# Tuning a minibinder against the toxin RelE

A tyrosine sits partway along a helix of RelE, a bacterial addiction module toxin, with a histidine, a leucine and a methionine nearby. Its side chain offers a binder both an aromatic ring to lean on and a hydroxyl for hydrogen bonding.

The RelE target sequence: MHMKRLFWIGSSREDLKEFPDEVRNEMGHGLYLAQMGERHNHAKTLSGLGSAKIIEIRENDRSGTYRVVYSVEMEEFIFVLHAFQKKSKSGISTPKQDVNLIKRRLKEAESLYKELTRENNNEKKDQI

The starting minibinder, 88 residues long: MDKELKKIAKKLEEGKSKNQIVGDAYNYILKKTKDPKKREKLLDEFNKYMREEAKIIKEKKGKNKKPEAEKTIGNIFMLLMWWLDDNQ

Co-folded model of the target and the binder:
């Protein structure tokens, strides 16, 4: 089985590292499963962002609810878009400011994806 | 197969700490290659081997331990990735 490549967009890696240890470990496991083409038990597809490939892992802790959002591109790439704690009152919806950040970083991930696929093709030709 | 991979898998079976296993895996990866492209391939091979070893451990400890062994490997792998990134 080929493992997907994982990329961190913006500050997503640093933000995830600040989660409580048990939450961080669970999110790390979820991202590992994503690289294997699988999904964490608490992963759900986010709708309303225009792609069924936008996925959120949600973990509850004594200190709050934590979320990690990533995209899957062409079965080869995982882009970690956002890691955050939901600080508003309890509820199921993602705060507007986090939705806006996810949308912005999704565009960054799409740009990186195009660059990676273009760069890989050029490297293969140059190595002939 | 590789003696060092067998030692790492044995520590997983013995329930050694995740940090001990990650440290061994980190040194194994760095000892084998400094080339980022070869590192990616080596990490894929490491992951395949450790998943197979987790299946063997599940068989020894019963089927109800399946998610715990795979979760442990996932945590080790992501910690390994972070250690590799932090020390570049």
């Amino acid at each position: 089985m080929h493992m997907k490549r994982l990329f961190w967009i913006g500050s997503s890696r640093e933000d995830l590292k600040e989660f409580p240890d048990e939450v961080r470990n669970e999110m790390g496991h979820g991202l590992y499963l994503a690289q294997m083409g699988e999904r964490h038990n608490h992963a759900k597809t986010l709708s309303g962002l225009g792609s069924a490939k936008i996925i959120e892992i949600r973990e509850n802790d004594r200190s709050g609810t934590y979320r990690v959002v990533y995209s899957v591109e062409m079965e080869e790439f995982i882009f970690v878009l956002h890691a955050f704690q939901k600080k508003s009152k309890s509820g199921i919806s993602t705060p507007k400011q986090d939705v806006n950040l996810i949308k912005r970083r999704l565009k960054e991930a799409e740009s990186l994806y195009k660059e990676l696929t273009r760069e890989n093709n050029n490297e293969k030709k140059d190595q002939i | 197969m590789d003696k060092e991979l067998k030692k790492i898998a044995k520590k997983l079976e013995e329930g050694k700490s995740k940090n001990q296993i990650v440290g061994d895996a980190y040194n194994y990866i760095l000892k084998k290659t400094k080339d980022p492209k070869k590192r990616e391939k080596l990490l894929d091979e490491f992951n395949k081997y450790m998943r197979e070893e987790a299946k063997i451990i599940k068989e020894k400890k019963g089927k109800n331990k399946k998610p715990e062994a795979e979760k442990t490997i996932g945590n080790i792998f992501m910690l390994l990735m972070w250690w590799l990134d932090d020390n570049q």

Every structure and binding outcome here came from prediction, and none was measured in a lab. A script chose the mutations, applying each trial to the best design so far. At the outset, the binder could not be placed on RelE with any confidence.

Trial 1. F77Y, in the binder's fourth helix, was expected to reduce affinity. The mutation added a hydroxyl to a hydrophobic ring, but neither version had a reliable position on the target, so no contact could account for the result. F77 stayed.

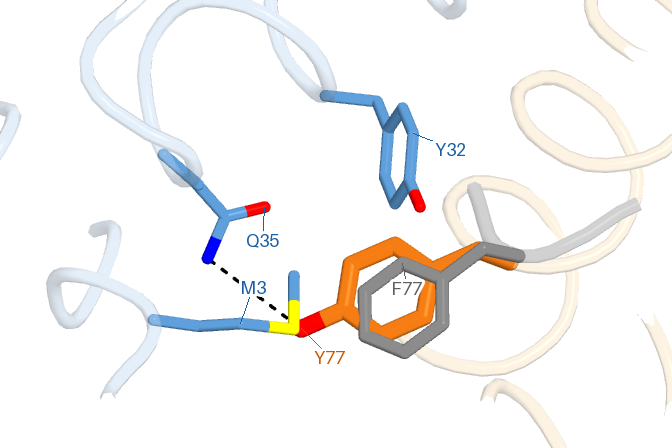
F77Y near target M3, Y32 and Q35, with the old side chain in gray, the new one in orange and target residues in blue. Only one of the repeated predictions is pictured each time, with dashes for its possible hydrogen bonds; the discussion ignores those that don't recur across predictions.

Trial 2. E40S, in the third helix, was predicted to destabilize the complex. Serine removed a negative charge and generally suits helices less well than glutamate. Either could have mattered, but the binding mode remained unresolved, and the mutation was dropped.

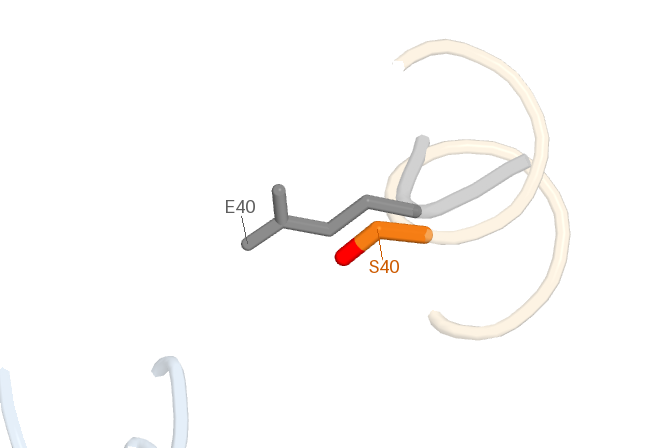
E40S, with the old binder overlaid on the new pose and no target residue close enough to show.

Trial 3. With N47L, also in the third helix, the expected affinity fell. Leucine is about the size of asparagine but has no side-chain group for hydrogen bonding. The binder's placement was still too uncertain to tell whether that was the cause, and N47 was kept.

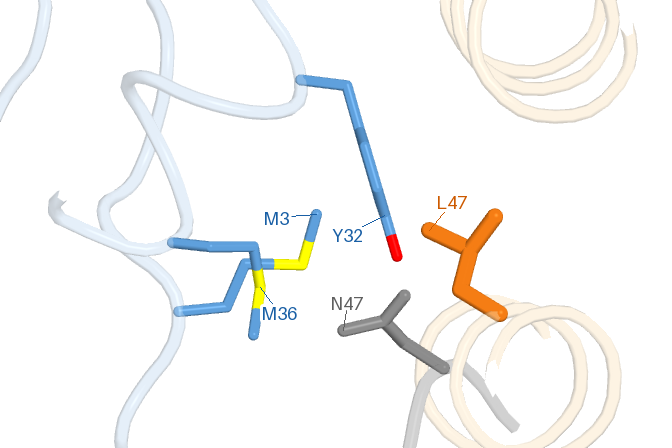
N47L beside target M3, Y32 and M36.

Trial 4. K48P, one position along, was predicted to make the complex less stable. Proline lacks the backbone NH that a helix needs, so it may have distorted the third helix. There was no dependable pose before or after to check this against, and the lysine remained.

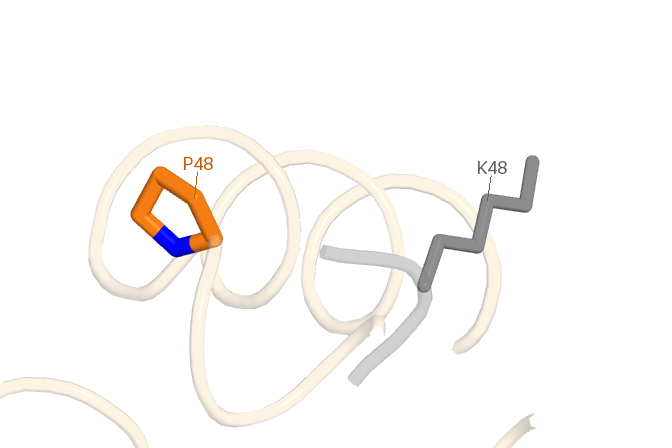
K48P, with the old binder laid onto the new pose and no target residue within drawing range.

Trial 5. D44S was expected to reduce affinity. It replaced a carboxylate in the third helix with a small, neutral hydroxyl. With the docking again uncertain, the reason was unclear, and the starting sequence remained the best design so far.

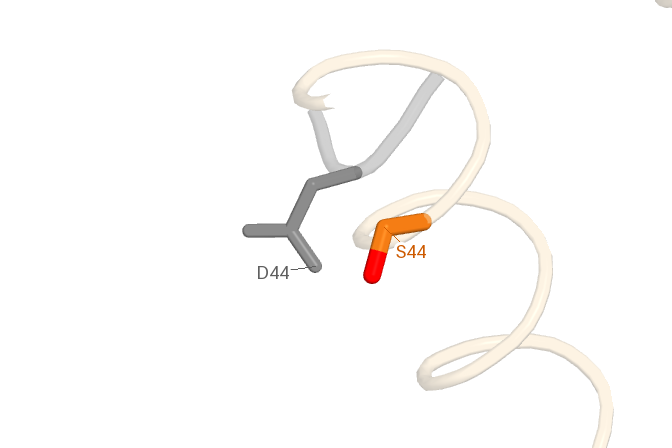
D44S, with the old binder superimposed on the new pose and no target residue near enough to appear.

Trial 6. I76V, in the fourth helix, was expected to enhance affinity greatly. The binder now settled into a confident pose, although V76 itself made no consistent contact with RelE. Removing a single methylene group may have changed how the binder's helices fitted together, letting other residues meet the target. This became the best design so far.

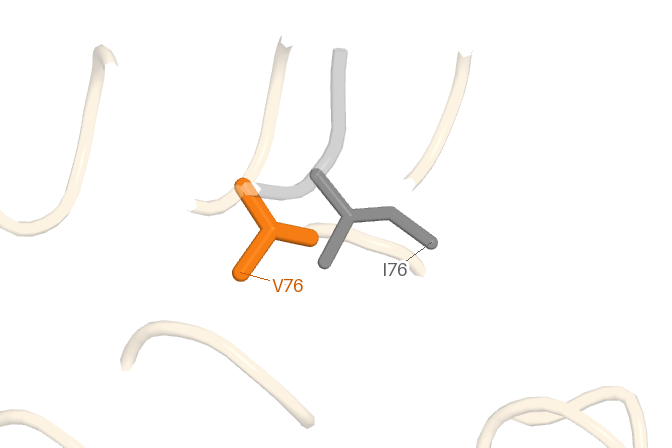
I76V, with no target residue close enough to be drawn.

Trial 7. P67E, near the beginning of the fourth helix, was predicted to destabilize the complex severely. P67 had no lasting contact with RelE, yet with glutamate there the binder lost its defined pose. Proline is often comfortable at the start of a helix, and its rigidity may have helped position this one. The mutation was discarded.

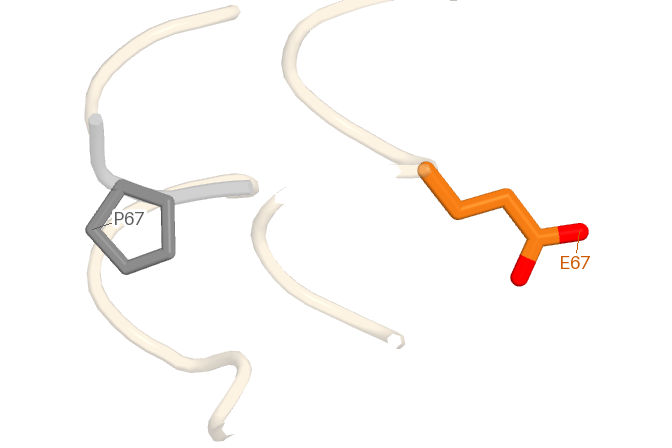
P67E, with the variant overlaid on the earlier design's pose and no target residue in range.

Trial 8. N47S/N75H, spanning the third and fourth helices, lowered the expected affinity. Binder N47 had rested against target M3 and Y32 and hydrogen bonded to Y32. The shorter serine kept both interactions with Y32 but no longer reached M3. H75 lay against target N25, as N75 had, and added a hydrogen bond to it, while binder R51 gained a salt bridge with target E38. The lost M3 packing may have outweighed these polar gains, but the two mutations were not tested separately. Neither was kept.

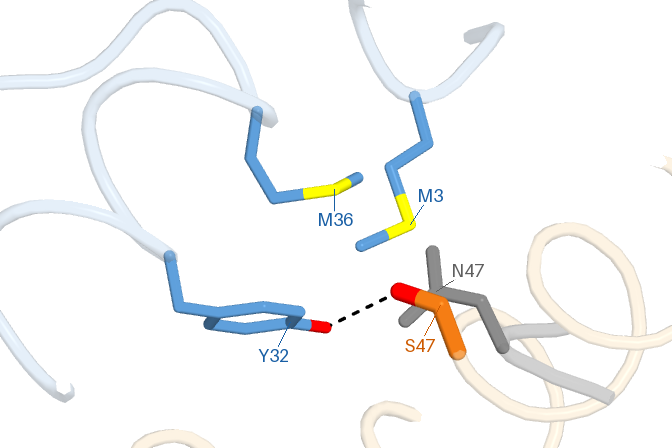
N47S with target M3, Y32 and M36.

Trial 9. For M81Y/D85W, both in the fourth helix, the prediction was a far less stable complex. Binder M81 had only grazed target Q35, while D85 had formed a salt bridge with target R13. With the two aromatic residues in place, the pose became unreliable. The missing charge, the added bulk or both could have been responsible, and the pair was rejected.

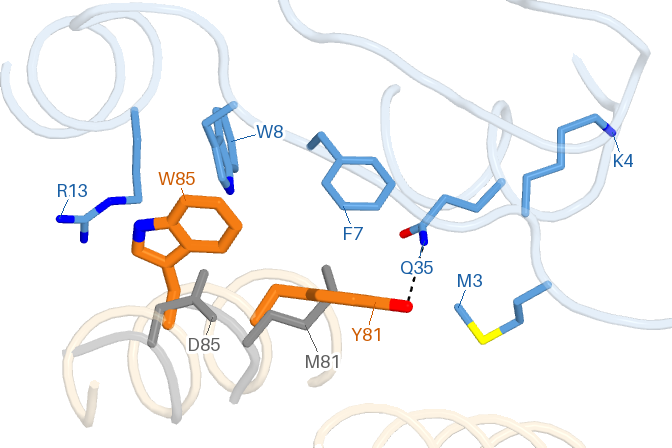
M81Y/D85W, with target M3, W8, R13 and Q35 among the residues drawn.

Trial 10. K66Y, at the start of the fourth helix, was predicted to stabilize the complex substantially. Neither the lysine nor the tyrosine touched RelE consistently. About one turn away, however, binder E70 gained a hydrogen bond to target H29 and packing against L33, while also coming close to the like-charged target E38. The tyrosine may therefore have acted indirectly, by adjusting how this end of the helix sat. I76V/K66Y became the best design so far.

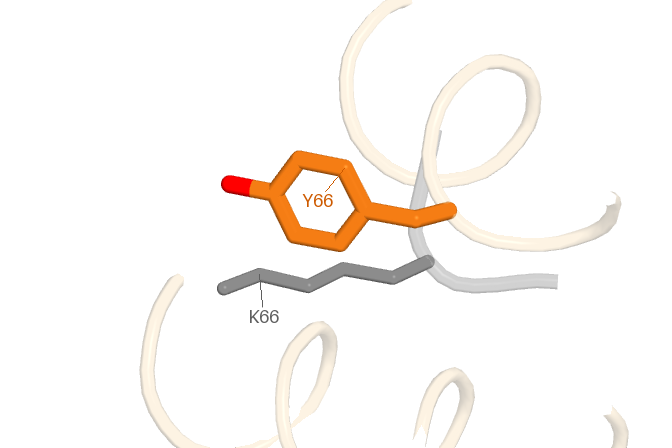
K66Y, with no target residue near enough to show.

Trial 11. P67E, tried again with Y66 beside it, was expected to reduce affinity sharply. As before, the proline had no persistent target contact, and replacing it left the binder without a clear placement. The same result in two backgrounds supported a structural role for P67, although an unwelcome negative charge would also fit. The proline stayed.

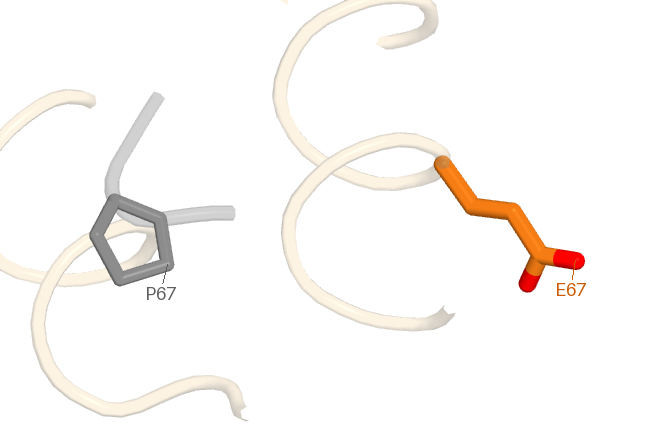
P67E, with the variant laid onto the preceding design's pose and no target residue close enough to draw.

Trial 12. D44R brought a large predicted loss of complex stability. Binder D44 had hydrogen bonded to H2 and to the backbone of M3, in the target's N-terminal loop, and arginine kept only the backbone bond. Elsewhere, binder N75 lost its hydrogen bond to the backbone of target N25, and binder K37 gained packing against target E123. A long, positive side chain may have been a poor match so close to target R5. It was not carried forward.

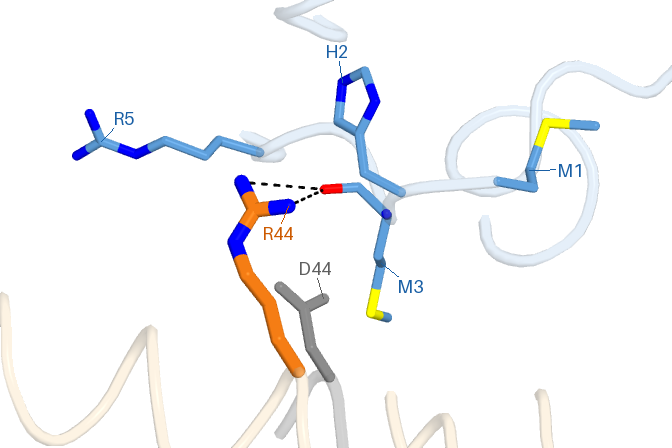
D44R next to target M1, H2, M3 and R5.

Trial 13. L30K/D44Q, in the second and third helices, was expected to enhance affinity. Position 30 stayed clear of the target with either side chain. Q44 gave up the hydrogen bond to target H2 but kept the one to the M3 backbone and packed against both residues. Binder E70 also gained packing on target Y32, while binder E40 lost a salt bridge with target R5. Glutamine's extra reach and neutral amide may have suited the loop, though L30K could also have contributed. Both mutations joined the best design so far.

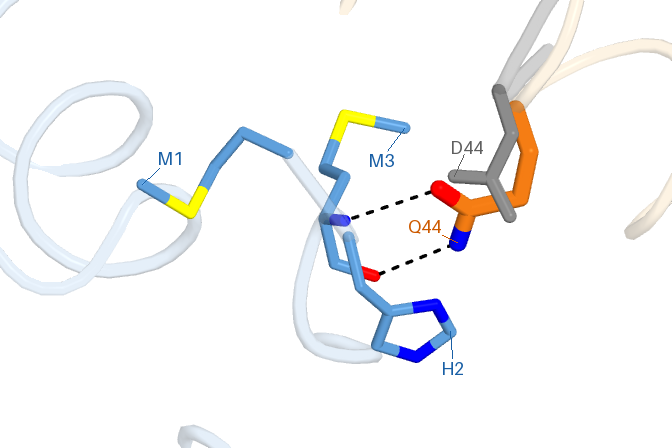
D44Q alongside target M1, H2 and M3.

Trial 14. I73L/F77V, a turn apart in the fourth helix, was predicted to destabilize the complex markedly. Binder I73 had leaned on target Y32, and F77 on both Y32 and M3. After the swap, no trustworthy pose remained. Valine is much smaller than phenylalanine, and leucine branches differently from isoleucine, so either could have spoiled the hydrophobic fit around the tyrosine. The original pair was retained.

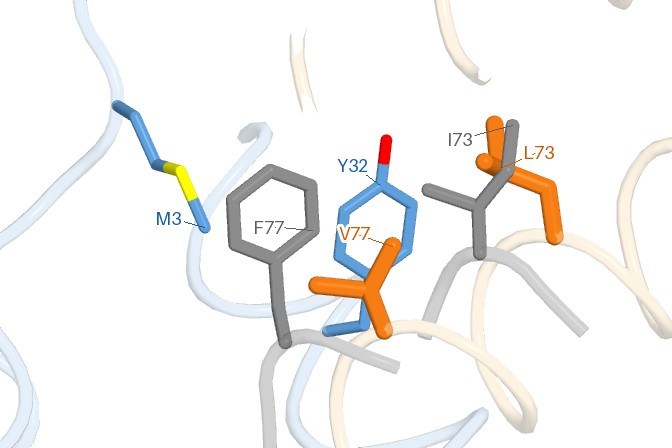
I73L/F77V near target M3 and Y32.

Trial 15. E70Y, in the same helix, was expected to reduce affinity. The tyrosine preserved the packing against target Y32 and L33 and removed the like-charge pairing with target E38. However, the hydrogen bond to target H29 disappeared, as did the packing of binder Q44 on target H2. The bond to the histidine may have been worth more than the relief from repulsion, and E70 stayed.

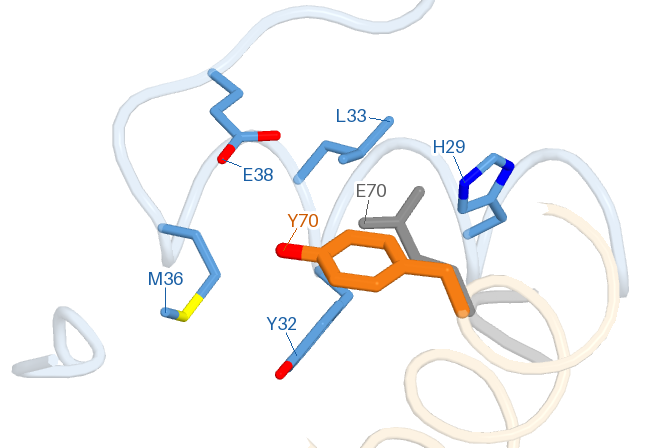
E70Y among target H29, Y32, L33, M36 and E38.

Trial 16. D86Q, near the binder's C-terminus, caused a steep drop in expected affinity. D86 had formed a salt bridge with target R13, which a neutral glutamine cannot do, and the variant no longer docked convincingly. This suggested that the charge pair helped anchor the far end of the fourth helix. The aspartate was kept.

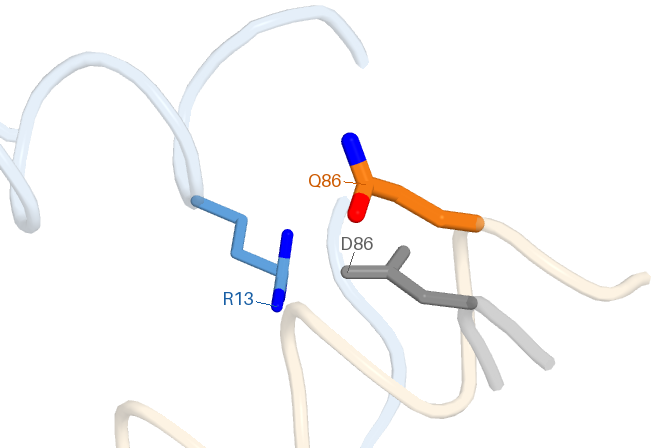
D86Q and target R13.

Trial 17. K37R, early in the third helix, left the predicted stability of the complex essentially unchanged. Binder K37 had formed a salt bridge with target E123, whereas arginine only brushed that residue. The bridge therefore seemed to contribute little. With no clear gain, the lysine remained.

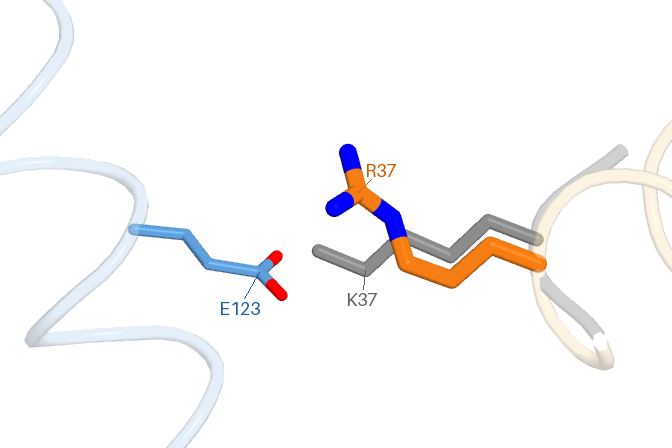
K37R and target E123.

The best design overall came from trial 13 and carried L30K/D44Q/K66Y/I76V. It had a confidently modelled interface and was expected to bind far more strongly than the starting design.

Its sequence: MDKELKKIAKKLEEGKSKNQIVGDAYNYIKKKTKDPKKREKLLQEFNKYMREEAKIIKEKKGKNKYPEAEKTIGNVFMLLMWWLDDNQ

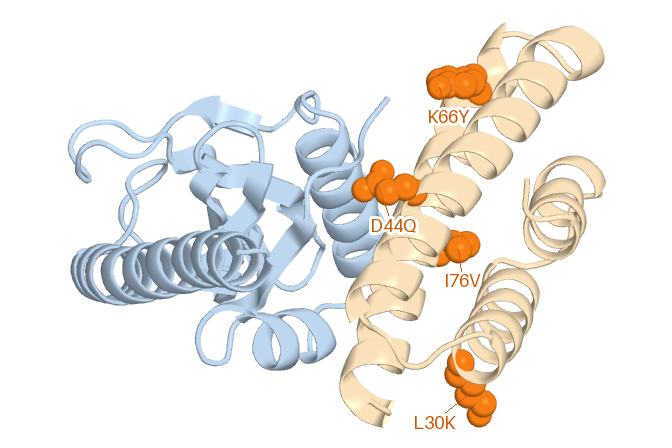
The whole final complex, with RelE in pale blue, the binder in pale orange and the side chains that differ from the start as orange spheres.

The predictions favored a binder whose third and fourth helices closed around target Y32 and M3. Hydrophobic I73 and F77 packed on Y32, while N47 and R51 hydrogen bonded to it. F77, N47 and the neutral amide of Q44 also covered M3, with Q44 bonding to its backbone.

Along the rest of the site, the favored design matched polar groups and charges. Binder E70 hydrogen bonded to target H29, and an acidic residue at 86 paired with target R13. Binder K71 formed salt bridges with target E22 and E26, K18 and N75 hydrogen bonded to N25, M78 rested on G28, and W82 packed against R13 and K17. Of those last five binder positions, only 75 was varied, so their individual importance remained open.

The predictions argued against arginine at binder position 44, tyrosine at 70, loss of the charge at 86, reshaping the 73/77 pair and placing aromatics at 81 and 85 together. They also favored Y66, P67 and V76, none of which held a steady contact with RelE. Both large predicted gains came from such positions, so the residues that may set the fourth helix in place deserved as much attention as those facing the target.